# Side-chain changes in a minibinder against a Lactobacillaceae DNA polymerase

A tyrosine on one of the target's helices was the most distinctive residue of the site, offering both an aromatic face for packing and a hydroxyl for hydrogen bonding. The target was a DNA-directed DNA polymerase from Lactobacillaceae, possibly one domain of it, and the binder was a three-helix protein of 65 residues. All structures and binding outcomes described here were computed, and none was measured.

Target sequence: MESLQTEQPKVVQEFQKIISSNMLSHAYLIDSASSKVRQQMAIWLAQSQFCENLQDGAPDQTCQKCRTIALGDNPDVLEVETEKQSIGVDDIKFFKKEANMTATQGKRRILIIDEAEKMTNAASNNLLKTIEEPEGNLMIILLADSAKQLLPTIQSRVQIFHLSNKSNEEEIESLINEGFKKEQAENALKVTDIKYLESITADKYQSLLTAITNWLKEINKQKINSFIDIQTDIMPLVENKNQQHLVFDMLNQMFSDILSIRYNLEKSTLTTQDLLSNKGIKKIVKMSDDLFTAEQMWKSNVSFQAILEDLSLKFVD

Starting binder: SKKERVIKIFLFYLRLLERNGGDPEDFEEMEDVFEDFLRTDPDLDEKKLIKLLEKFMEEFLKRKQ

Computed backbone of the complex, before any changes:
Amino acid sequence: MESLQTEQPKVVQEFQKIISSNMLSHAYLIDSASSKVRQQMAIWLAQSQFCENLQDGAPDQTCQKCRTIALGDNPDVLEVETEKQSIGVDDIKFFKKEANMTATQGKRRILIIDEAEKMTNAASNNLLKTIEEPEGNLMIILLADSAKQLLPTIQSRVQIFHLSNKSNEEEIESLINEGFKKEQAENALKVTDIKYLESITADKYQSLLTAITNWLKEINKQKINSFIDIQTDIMPLVENKNQQHLVFDMLNQMFSDILSIRYNLEKSTLTTQDLLSNKGIKKIVKMSDDLFTAEQMWKSNVSFQAILEDLSLKFVD
Amino acid sequence: SKKERVIKIFLFYLRLLERNGGDPEDFEEMEDVFEDFLRTDPDLDEKKLIKLLEKFMEEFLKRKQ
């Protein structure tokens, strides 16, 4: 309650201005590494739409309507959470339909989707249509660990609010204190969120990047030894799920870097060379799609090593 | 940066084309759309790129019918 206004004063003030000026969008993306913090912000924003005692756009959080929303008992505020590894299109359709059935015509309805990075492509595309052409008076609040993990097409169509207690400079300094060089820290924060870099040394980060780079080079040369490199070169460097997540983030960035190189954008983060120069664009796109599928399988508890070994075979082929 | 975001948008539509059975000529055509966008829009307007690639996909899917 008072913790949110104290810990996120700039974001709260910005929303107060938006609410007071009646300039609310129909869709927002709010990210924070803290699930509790981003959920508190979403509840605060929902309360602002029903509170009878708004003060400069801020809900009082003490009236019956604010208490009802905080308890999850308001039928016009729907929260989508799942114990599953993914949020499918049927989940999104169900909650949109339920939101329409619980409100009278013209009444504000709020759909909160936490862990929005769990949305499948089909779920995301269905939601994108609603963001572009909202149904009635529906407001969508997307919550994620990091906005970077959502489809770029969603990111470009919603207003994004970051609930971080640290500035970018503070995150860079934290990594420098862990032994990262400044440029290395800056690049790492473009690739992944700071939370996946906690507990990893600068030397291990660089060793992992080198191992992945060499793995892709062997794939480019169609060497089956890339399969063996998973066990010998990559797996010894990956100790936990956060570091497994980092591998996927590094790979996704490398595909983006390769495309940037091919189209002369000269924006590179991890590599300045086209590591897959022997592959045509259609094959690279297939490989990128296979990586996305593999990441979804990993989120569904398939073995990380088995996934990378399967990718090695698909990429070489 | 805007350059990184437009690359990610392009990759998303390239994946969509692959999933819908695009052949190598379809990929060359989408590449042409993206390269023309880069040449003619120095501000890298993301909404304009999305409209161009959506139009491409609509026309592609009609040809598949």
């Amino acid at each position: 309650m008072e913790s949110l206004q104290t810990e996120q004063p700039k974001v709260v003030q910005e929303f107060q201005k938006i609410i007071s000026s009646n300039m609310l969008s129909h869709a927002y993306l709010i990210d924070s590494a803290s699930s509790k913090v981003r959920q508190q912000m979403a509840i605060w924003l929902a309360q602002s739409q029903f509170c009878e005692n708004l003060q400069d756009g801020a809900p009082d959080q003490t009236c019956q309507k604010c208490r009802t929303i905080a308890l999850g008992d308001n039928p016009d505020v729907l929260e989508v959470e799942t114990e599953k590894q993914s949020i499918g299109v049927d989940d999104i359709k169900f909650f949109k339909k339920e939101a329409n059935m619980t409100a009278t015509q013209g009444k504000r309805r709020i759909l909160i989707i936490d862990e929005a990075e769990k949305m499948t492509n089909a779920a995301s595309n269905n939601l994108l249509k609603t963001i572009e052409e909202p149904e009635g008076n529906l407001m969508i609040i997307l919550l994620a660990d990091s906005a970077k993990q959502l489809l770029p097409t969603i990111q470009s169509r919603v207003q994004i609010f970051h609930l971080s207690n640290k500035s970018n400079e503070e995150e860079i300094e934290s990594l420098i204190n862990e032994g990262f060089k400044k440029e290395q820290a800056e690049n790492a924060l473009k690739v992944t969120d700071i939370k996946y870099l906690e507990s990893i040394t600068a030397d291990k980060y660089q060793s992992l990047l080198t191992a992945i780079t060499n793995w892709l080079k062997e794939i480019n040369k169609q060497k089956i030894n890339s399969f063996i490199d998973i066990q010998t070169d990559i797996m010894p460097l990956v100790e936990n799920k956060n570091q497994q997540h980092l591998v996927f983030d590094m790979l996704n960035q490398m595909f983006s870097d390769i495309l940037s190189i091919r189209y002369n954008l000269e924006k590179s983060t991890l590599t300045t060379q086209d590591l897959l120069s022997n592959k045509g664009i259609k094959k690279i796109v297939k490989m990128s799609d296979d990586l996305f599928t593999a990441e979804q399988m990993w989120k569904s508890n398939v073995s990380f090593q088995a996934i990378l070994e399967d990718l090695s075979l698909k990429f070489v082929d | 940066s805007k350059k990184e975001r437009v690359i990610k948008i392009f990759l998303f539509y390239l994946r969509l084309l692959e999933r819908n059975g695009g052949d190598p000529e379809d990929f060359e055509e989408m590449e042409d759309v993206f390269e023309d966008f880069l040449r003619t829009d120095p501000d890298l307007d993301e909404k304009k790129l999305i409209k161009l690639l959506e139009k491409f996909m609509e026309e592609f899917l009609k040809r598949k019918q």

The tyrosine, target Y263, was met by binder F10, E31, F34 and E35. Binder helix 1 ran from the target's loop around L265, past L259 and V285, to S288 and D289, while helix 2 lay against K282, I281 and Y263. Each round was compared with the parent, meaning the best design up to that point. All changes were made in the binder.

## Round 1: R15S, F27G and I50D

Together, R15S, F27G and I50D ranked far lower than the parent, and no reliable binding arrangement was predicted. In helix 1, R15 had packed against target V285 and S288 and hydrogen-bonded to the latter. F27 in helix 2 had covered target K282 and V285, while I50 in helix 3 had only grazed T153 and S156. Serine and glycine remove most of that packing surface, and glycine also destabilizes helices, but the loss could not be assigned to one change.

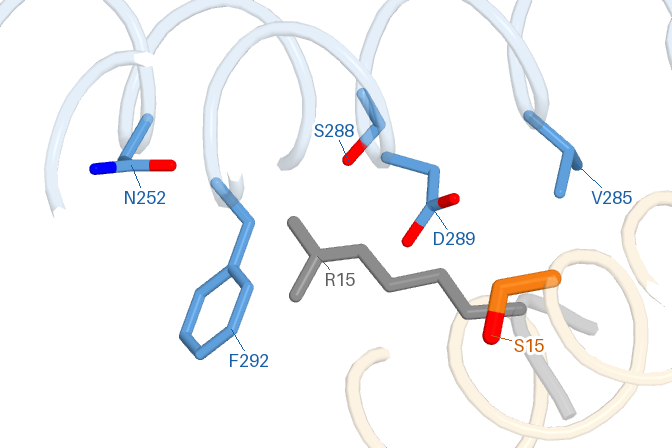
R15S near target V285, S288 and D289, with the old side chain gray, the new one orange and target residues blue. Only one of the repeated predictions is pictured each time, with dashes for its possible hydrogen bonds; some don't hold up in repeat predictions, and the text doesn't count them.

## Round 2: F34I

F34I was predicted to be tolerated, with no clear gain, and the parent was kept. Isoleucine packed against target Y263 from helix 2, as phenylalanine had. Binder L38 gained packing on that tyrosine and E31 lost it. Position 34 therefore seemed able to manage with a nonpolar side chain that lacked a ring.

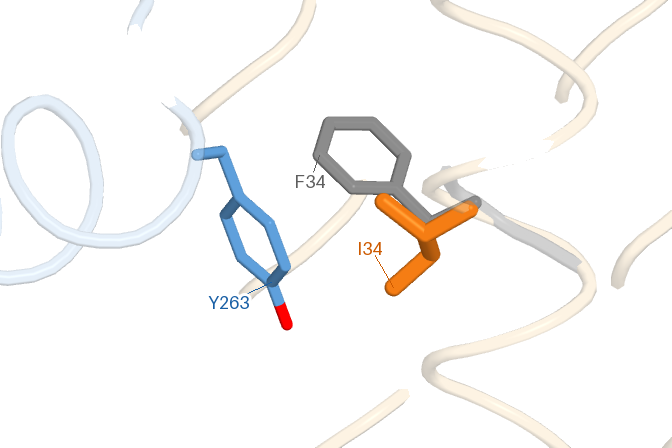
F34I beside target Y263.

## Round 3: L38Y

With L38Y, predicted affinity was much lower, and the binder could not be placed with confidence. The leucine, in helix 2, had rested against target L265. A larger, more rigid side chain with a polar tip may have fitted poorly against this loop.

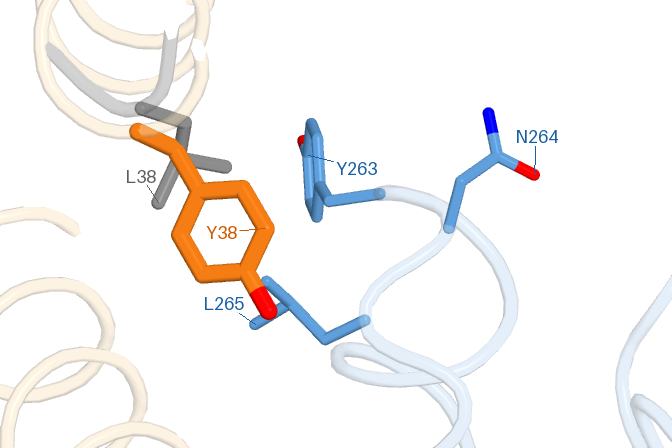
L38Y near target Y263, N264 and L265.

## Round 4: P24E

The predicted effect of P24E was strongly positive, and the variant became the parent. Both residues packed against target K282 from the start of helix 2. Glutamate brought a negative charge near that lysine and also suits the first turn of a helix, so either property may have helped, although no salt bridge was modelled. Farther away, binder E4 gained a hydrogen bond to target T269.

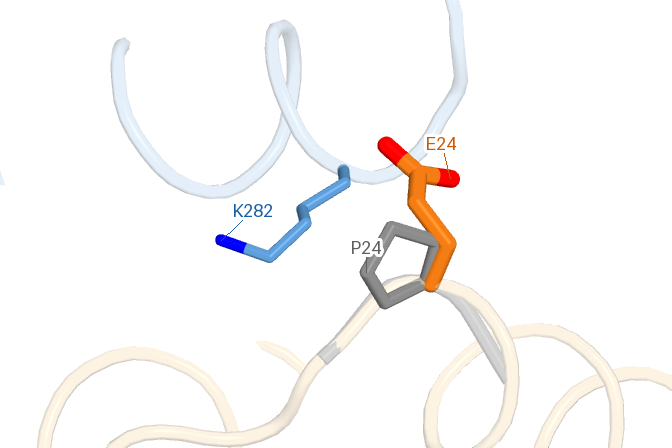
P24E beside target K282.

## Round 5: R15M, E18Y and F27I

The combination of R15M, E18Y and F27I ranked about level with the parent and was not adopted. M15 preserved the packing on target S288 and D289 but lost the hydrogen bond to S288. In helix 1, Y18 gave up the salt bridge to target K282, kept contact with K286 and added V285. I27 still touched target I281 and K282 but no longer V285, and the backbone of binder G22 lost its hydrogen bond to K282. The tyrosine's extra packing may have offset these losses.

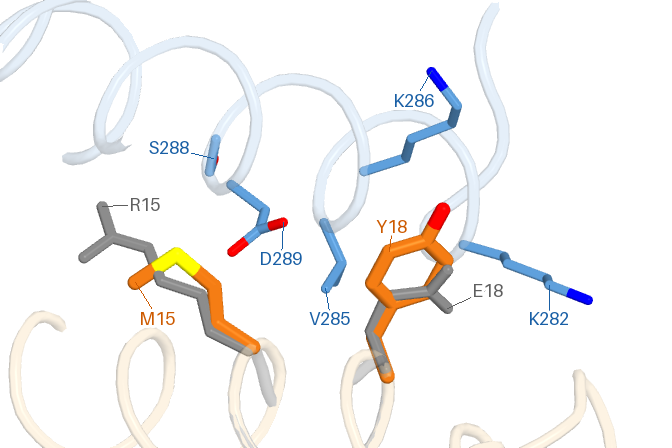
R15M and E18Y among target K282, V285, K286, S288 and D289.

## Round 6: R19H, F27M and L38M

R19H, F27M and L38M were jointly predicted to be very damaging, leaving no dependable model of the complex. R19, in helix 1, had formed a salt bridge with target D289, which the shorter, mostly neutral histidine would struggle to reproduce. Flexible methionines replaced the ring against target I281, K282 and V285 and the leucine against L265. Any of the three could have contributed.

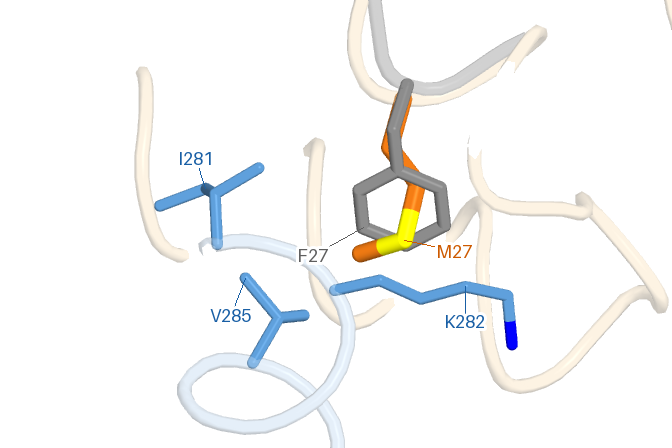
F27M near target I281, K282 and V285.

## Round 7: R15L

On its own, R15L ranked far below the parent. Leucine packed against target V285, S288 and D289, but could neither hydrogen-bond to S288 nor offer positive charge near D289. Methionine had lacked both abilities in round 5 without a net penalty, so polarity may not have been the whole explanation. A long, unbranched chain may fit better here, or the other changes in that round may have compensated.

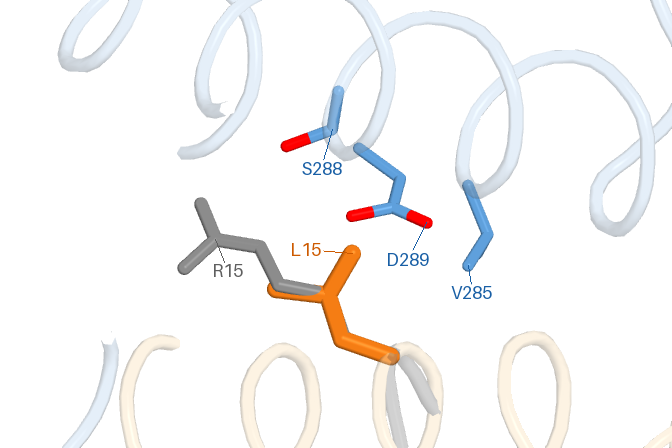
R15L beside target V285, S288 and D289.

## Round 8: I7N

Predicted affinity fell sharply with I7N, and no convincing placement of the binder remained. I7, in helix 1, had nestled among target S256, L259, S260 and L265. Asparagine is similar in size but polar, and burying its amide between two leucines would probably be costly. This suggested that position 7 was a hydrophobic anchor.

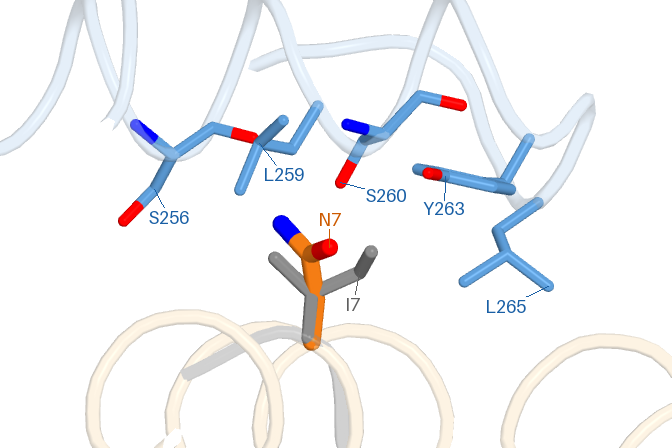
I7N near target S256, L259, S260 and L265.

## Round 9: K8R, R19N and F34Y

For K8R, R19N and F34Y together, the predicted effect was strongly negative, with no trustworthy bound structure. K8, in helix 1, had made only glancing contact with target Q253 and S256. R19N removed the charge that paired with target D289, and F34Y added a hydroxyl to the ring against Y263. The salt bridge was a plausible cause, as in round 6, but R19 was never changed alone.

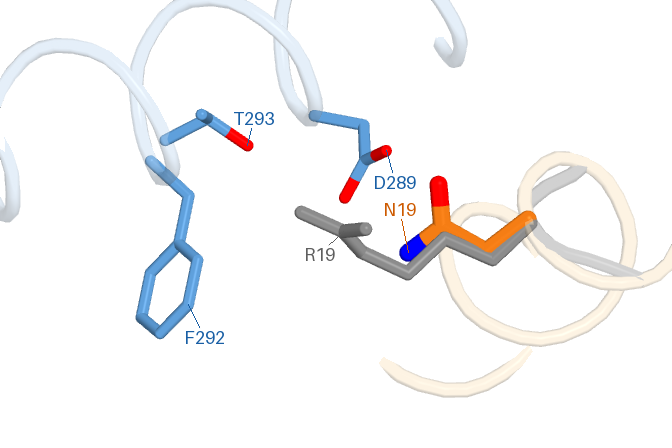
R19N near target D289, F292 and T293.

## Round 10: F12W

F12W left predicted affinity essentially unchanged, so the parent stood. F12, in helix 1, had no consistent target contact in this parent, whereas tryptophan reached target L151 and T153. There was apparently room for a larger ring, but the added contact brought no evident benefit.

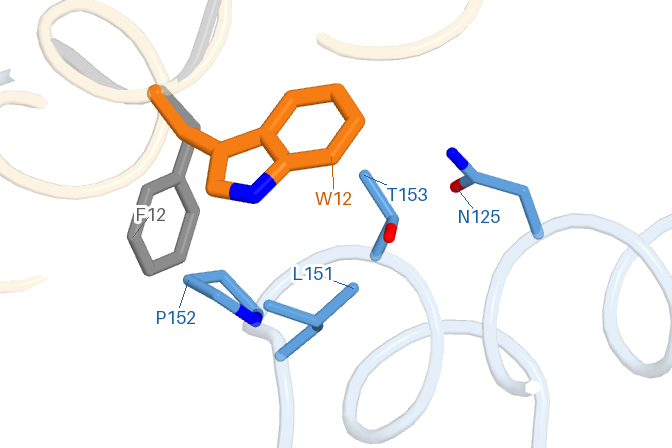
F12W near target L151, P152 and T153.

## Round 11: K3E, L16E and E18Y

K3E, L16E and E18Y, all in helix 1, ranked higher as a set and were carried forward. K3 had hydrogen-bonded to the backbone of target L265, whereas E3 packed against L265 and K267, where its negative charge may have been welcome. Neither residue at position 16 held a steady contact. Y18 again gave up the salt bridge to target K282, this time spreading across V285, K286 and D289. Broader packing may have helped, though no change could be credited individually.

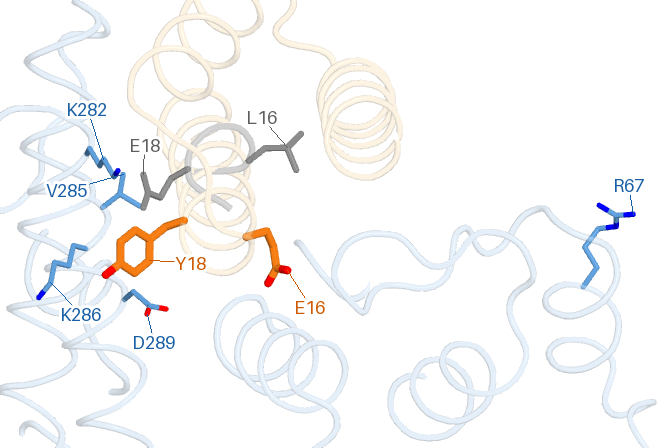
E18Y and L16E with target R67, K282, V285, K286 and D289.

## Round 12: E4H, V6L and F27Q

The variant carrying E4H, V6L and F27Q ranked much lower, and its position on the target was uncertain. In helix 1, E4 had supplied the hydrogen bond to target T269, and V6 had merely brushed L265. Glutamine put a polar group where F27 had covered target V285 and K282. Loss of either the hydrogen bond or the nonpolar cover could have mattered.

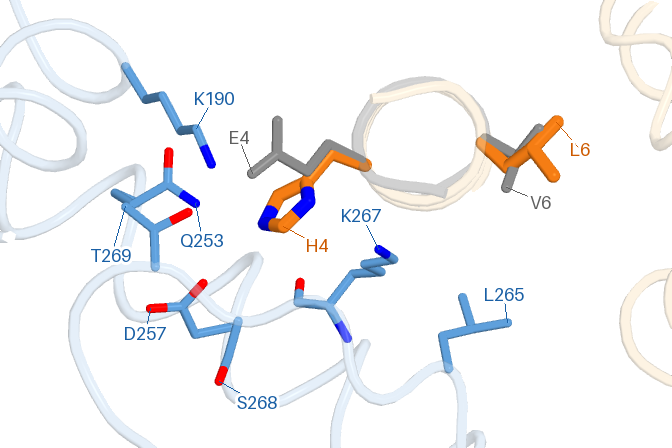
E4H and V6L near target L265, K267 and T269.

## Round 13: L11P, R15T and E31Q

Predicted affinity was lower with L11P, R15T and E31Q. P11 still touched target L259, and Q31 in helix 2 kept both the hydrogen bond to Y263 and the packing on I281. The short T15 lost the bond to target S288 and scarcely reached V285 and D289.

The binder also shifted, perhaps because proline distorted helix 1. Its E3, E4 and I7 lost contacts with target K267, T269 and S256, respectively. Binder S1 and E3 gained hydrogen bonds to target E266, the latter through that residue's backbone, but this brought two negative side chains close together.

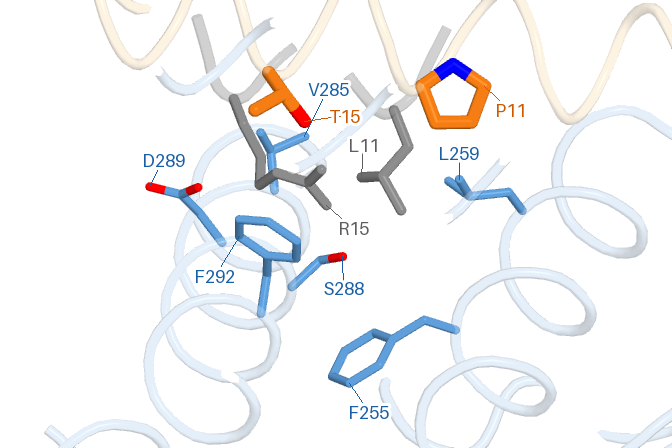
R15T and L11P near target L259, V285, S288 and D289.

## Round 14: E54L

E54L was predicted to be damaging. Neither residue at this helix 3 position made lasting contact with the target, so the interface offered no explanation. Replacing a charge with a hydrophobic group may have affected the binder's own fold.

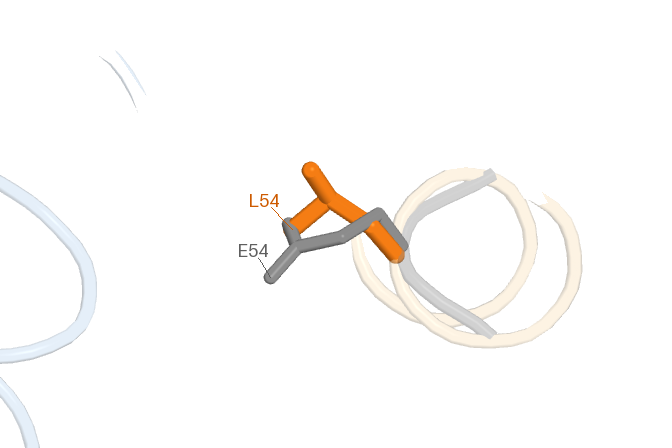
E54L, with no target residue close enough to be drawn.

## Round 15: E4M, F12I and E24F

Combining E4M, F12I and E24F had a large negative predicted effect, and no bound arrangement could be trusted. The changes removed the carboxylate bonded to target T269 and the one beside K282, while F12 had lacked a steady contact. Losing the two acidic groups seemed the likelier cause, though this was not tested separately.

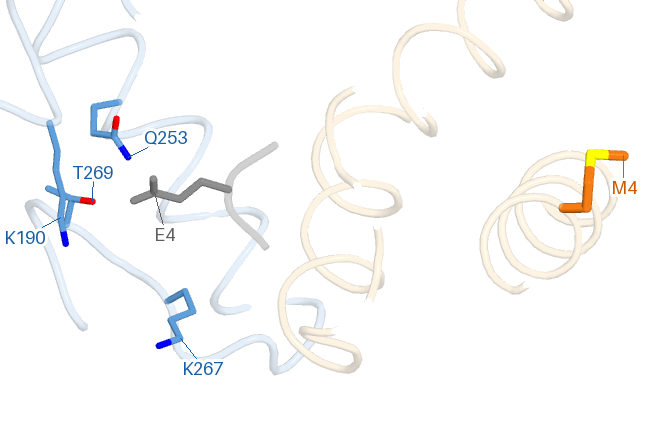
E4M near target K190, Q253, K267 and T269.

## Round 16: E24K

E24K ranked lower than the parent. The lysine made only marginal contact with target K282, where glutamate had packed, and a new contact between binder I50 and target T153 did not make up the difference. Repulsion between the lysines would fit this result and the advantage of glutamate over proline in round 4.

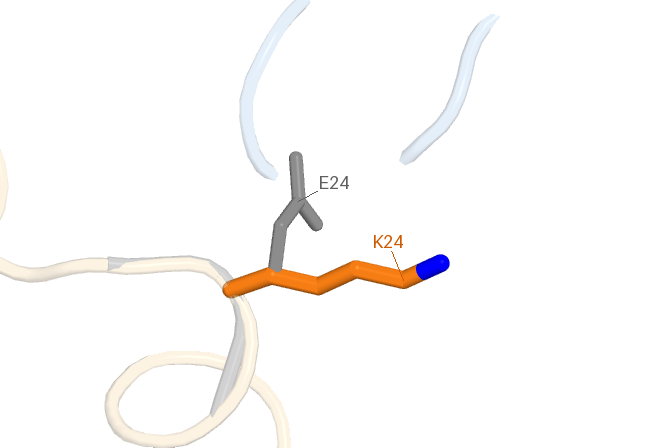
E24K, with no target residue near enough to appear.

## Round 17: F10L, K47N and E58S

F10L, K47N and E58S were together predicted to be advantageous and were retained. L10 preserved helix 1's packing against target Y263. In helix 3, K47 had held no steady contact, whereas N47 hydrogen-bonded to target R157, and binder I50 gained packing on T153. Position 58, in the same helix, had no consistent contact before or after. Exchanging a positive charge for a hydrogen-bond acceptor near an arginine may have helped, but its share of the gain was not isolated.

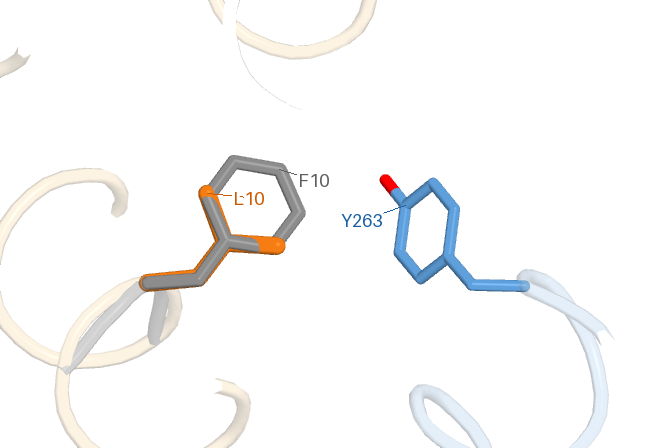
F10L beside target Y263.

## The resulting design

The round 17 design was the best overall, ranking far higher than the start with a confidently predicted interface. It carried K3E, F10L, L16E, E18Y, P24E, K47N and E58S. In its model, binder E16 also hydrogen-bonded to target N121, and binder Y13, E46 and I50 packed against target T153, S156 and R157.

Final binder: SKEERVIKILLFYLRELYRNGGDEEDFEEMEDVFEDFLRTDPDLDENKLIKLLEKFMSEFLKRKQ

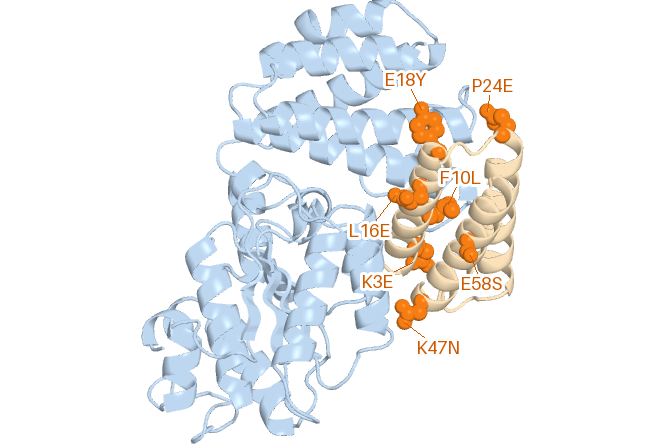
The whole final complex, with the target pale blue, the binder pale orange and side chains that differ from the start as orange spheres.

## What this target wants from a binder

The predictions favored a nonpolar core, with binder I7 between target L259 and L265 and a leucine at position 38 against L265. L11 and L14 completed this surface in the models, and position 27 stayed nonpolar in every variant that held or improved its rank. Target Y263 accepted aliphatic as well as aromatic partners at binder positions 10 and 34, alongside a hydrogen bond from position 31.

Around that core, the predictions most clearly favored glutamate at position 24, beside target K282, and arginine over leucine at position 15, beside S288 and D289. Evidence from combined changes also supported keeping R19 for target D289 and E4 for T269, with Y18 across K286 and N47 facing R157.

The single changes to avoid were asparagine at 7, leucine at 15, lysine at 24, tyrosine at 38 and leucine at 54, despite its lack of target contact. Proline within helix 1 and glycine or glutamine at 27 were also suspect, though each appeared only alongside other changes.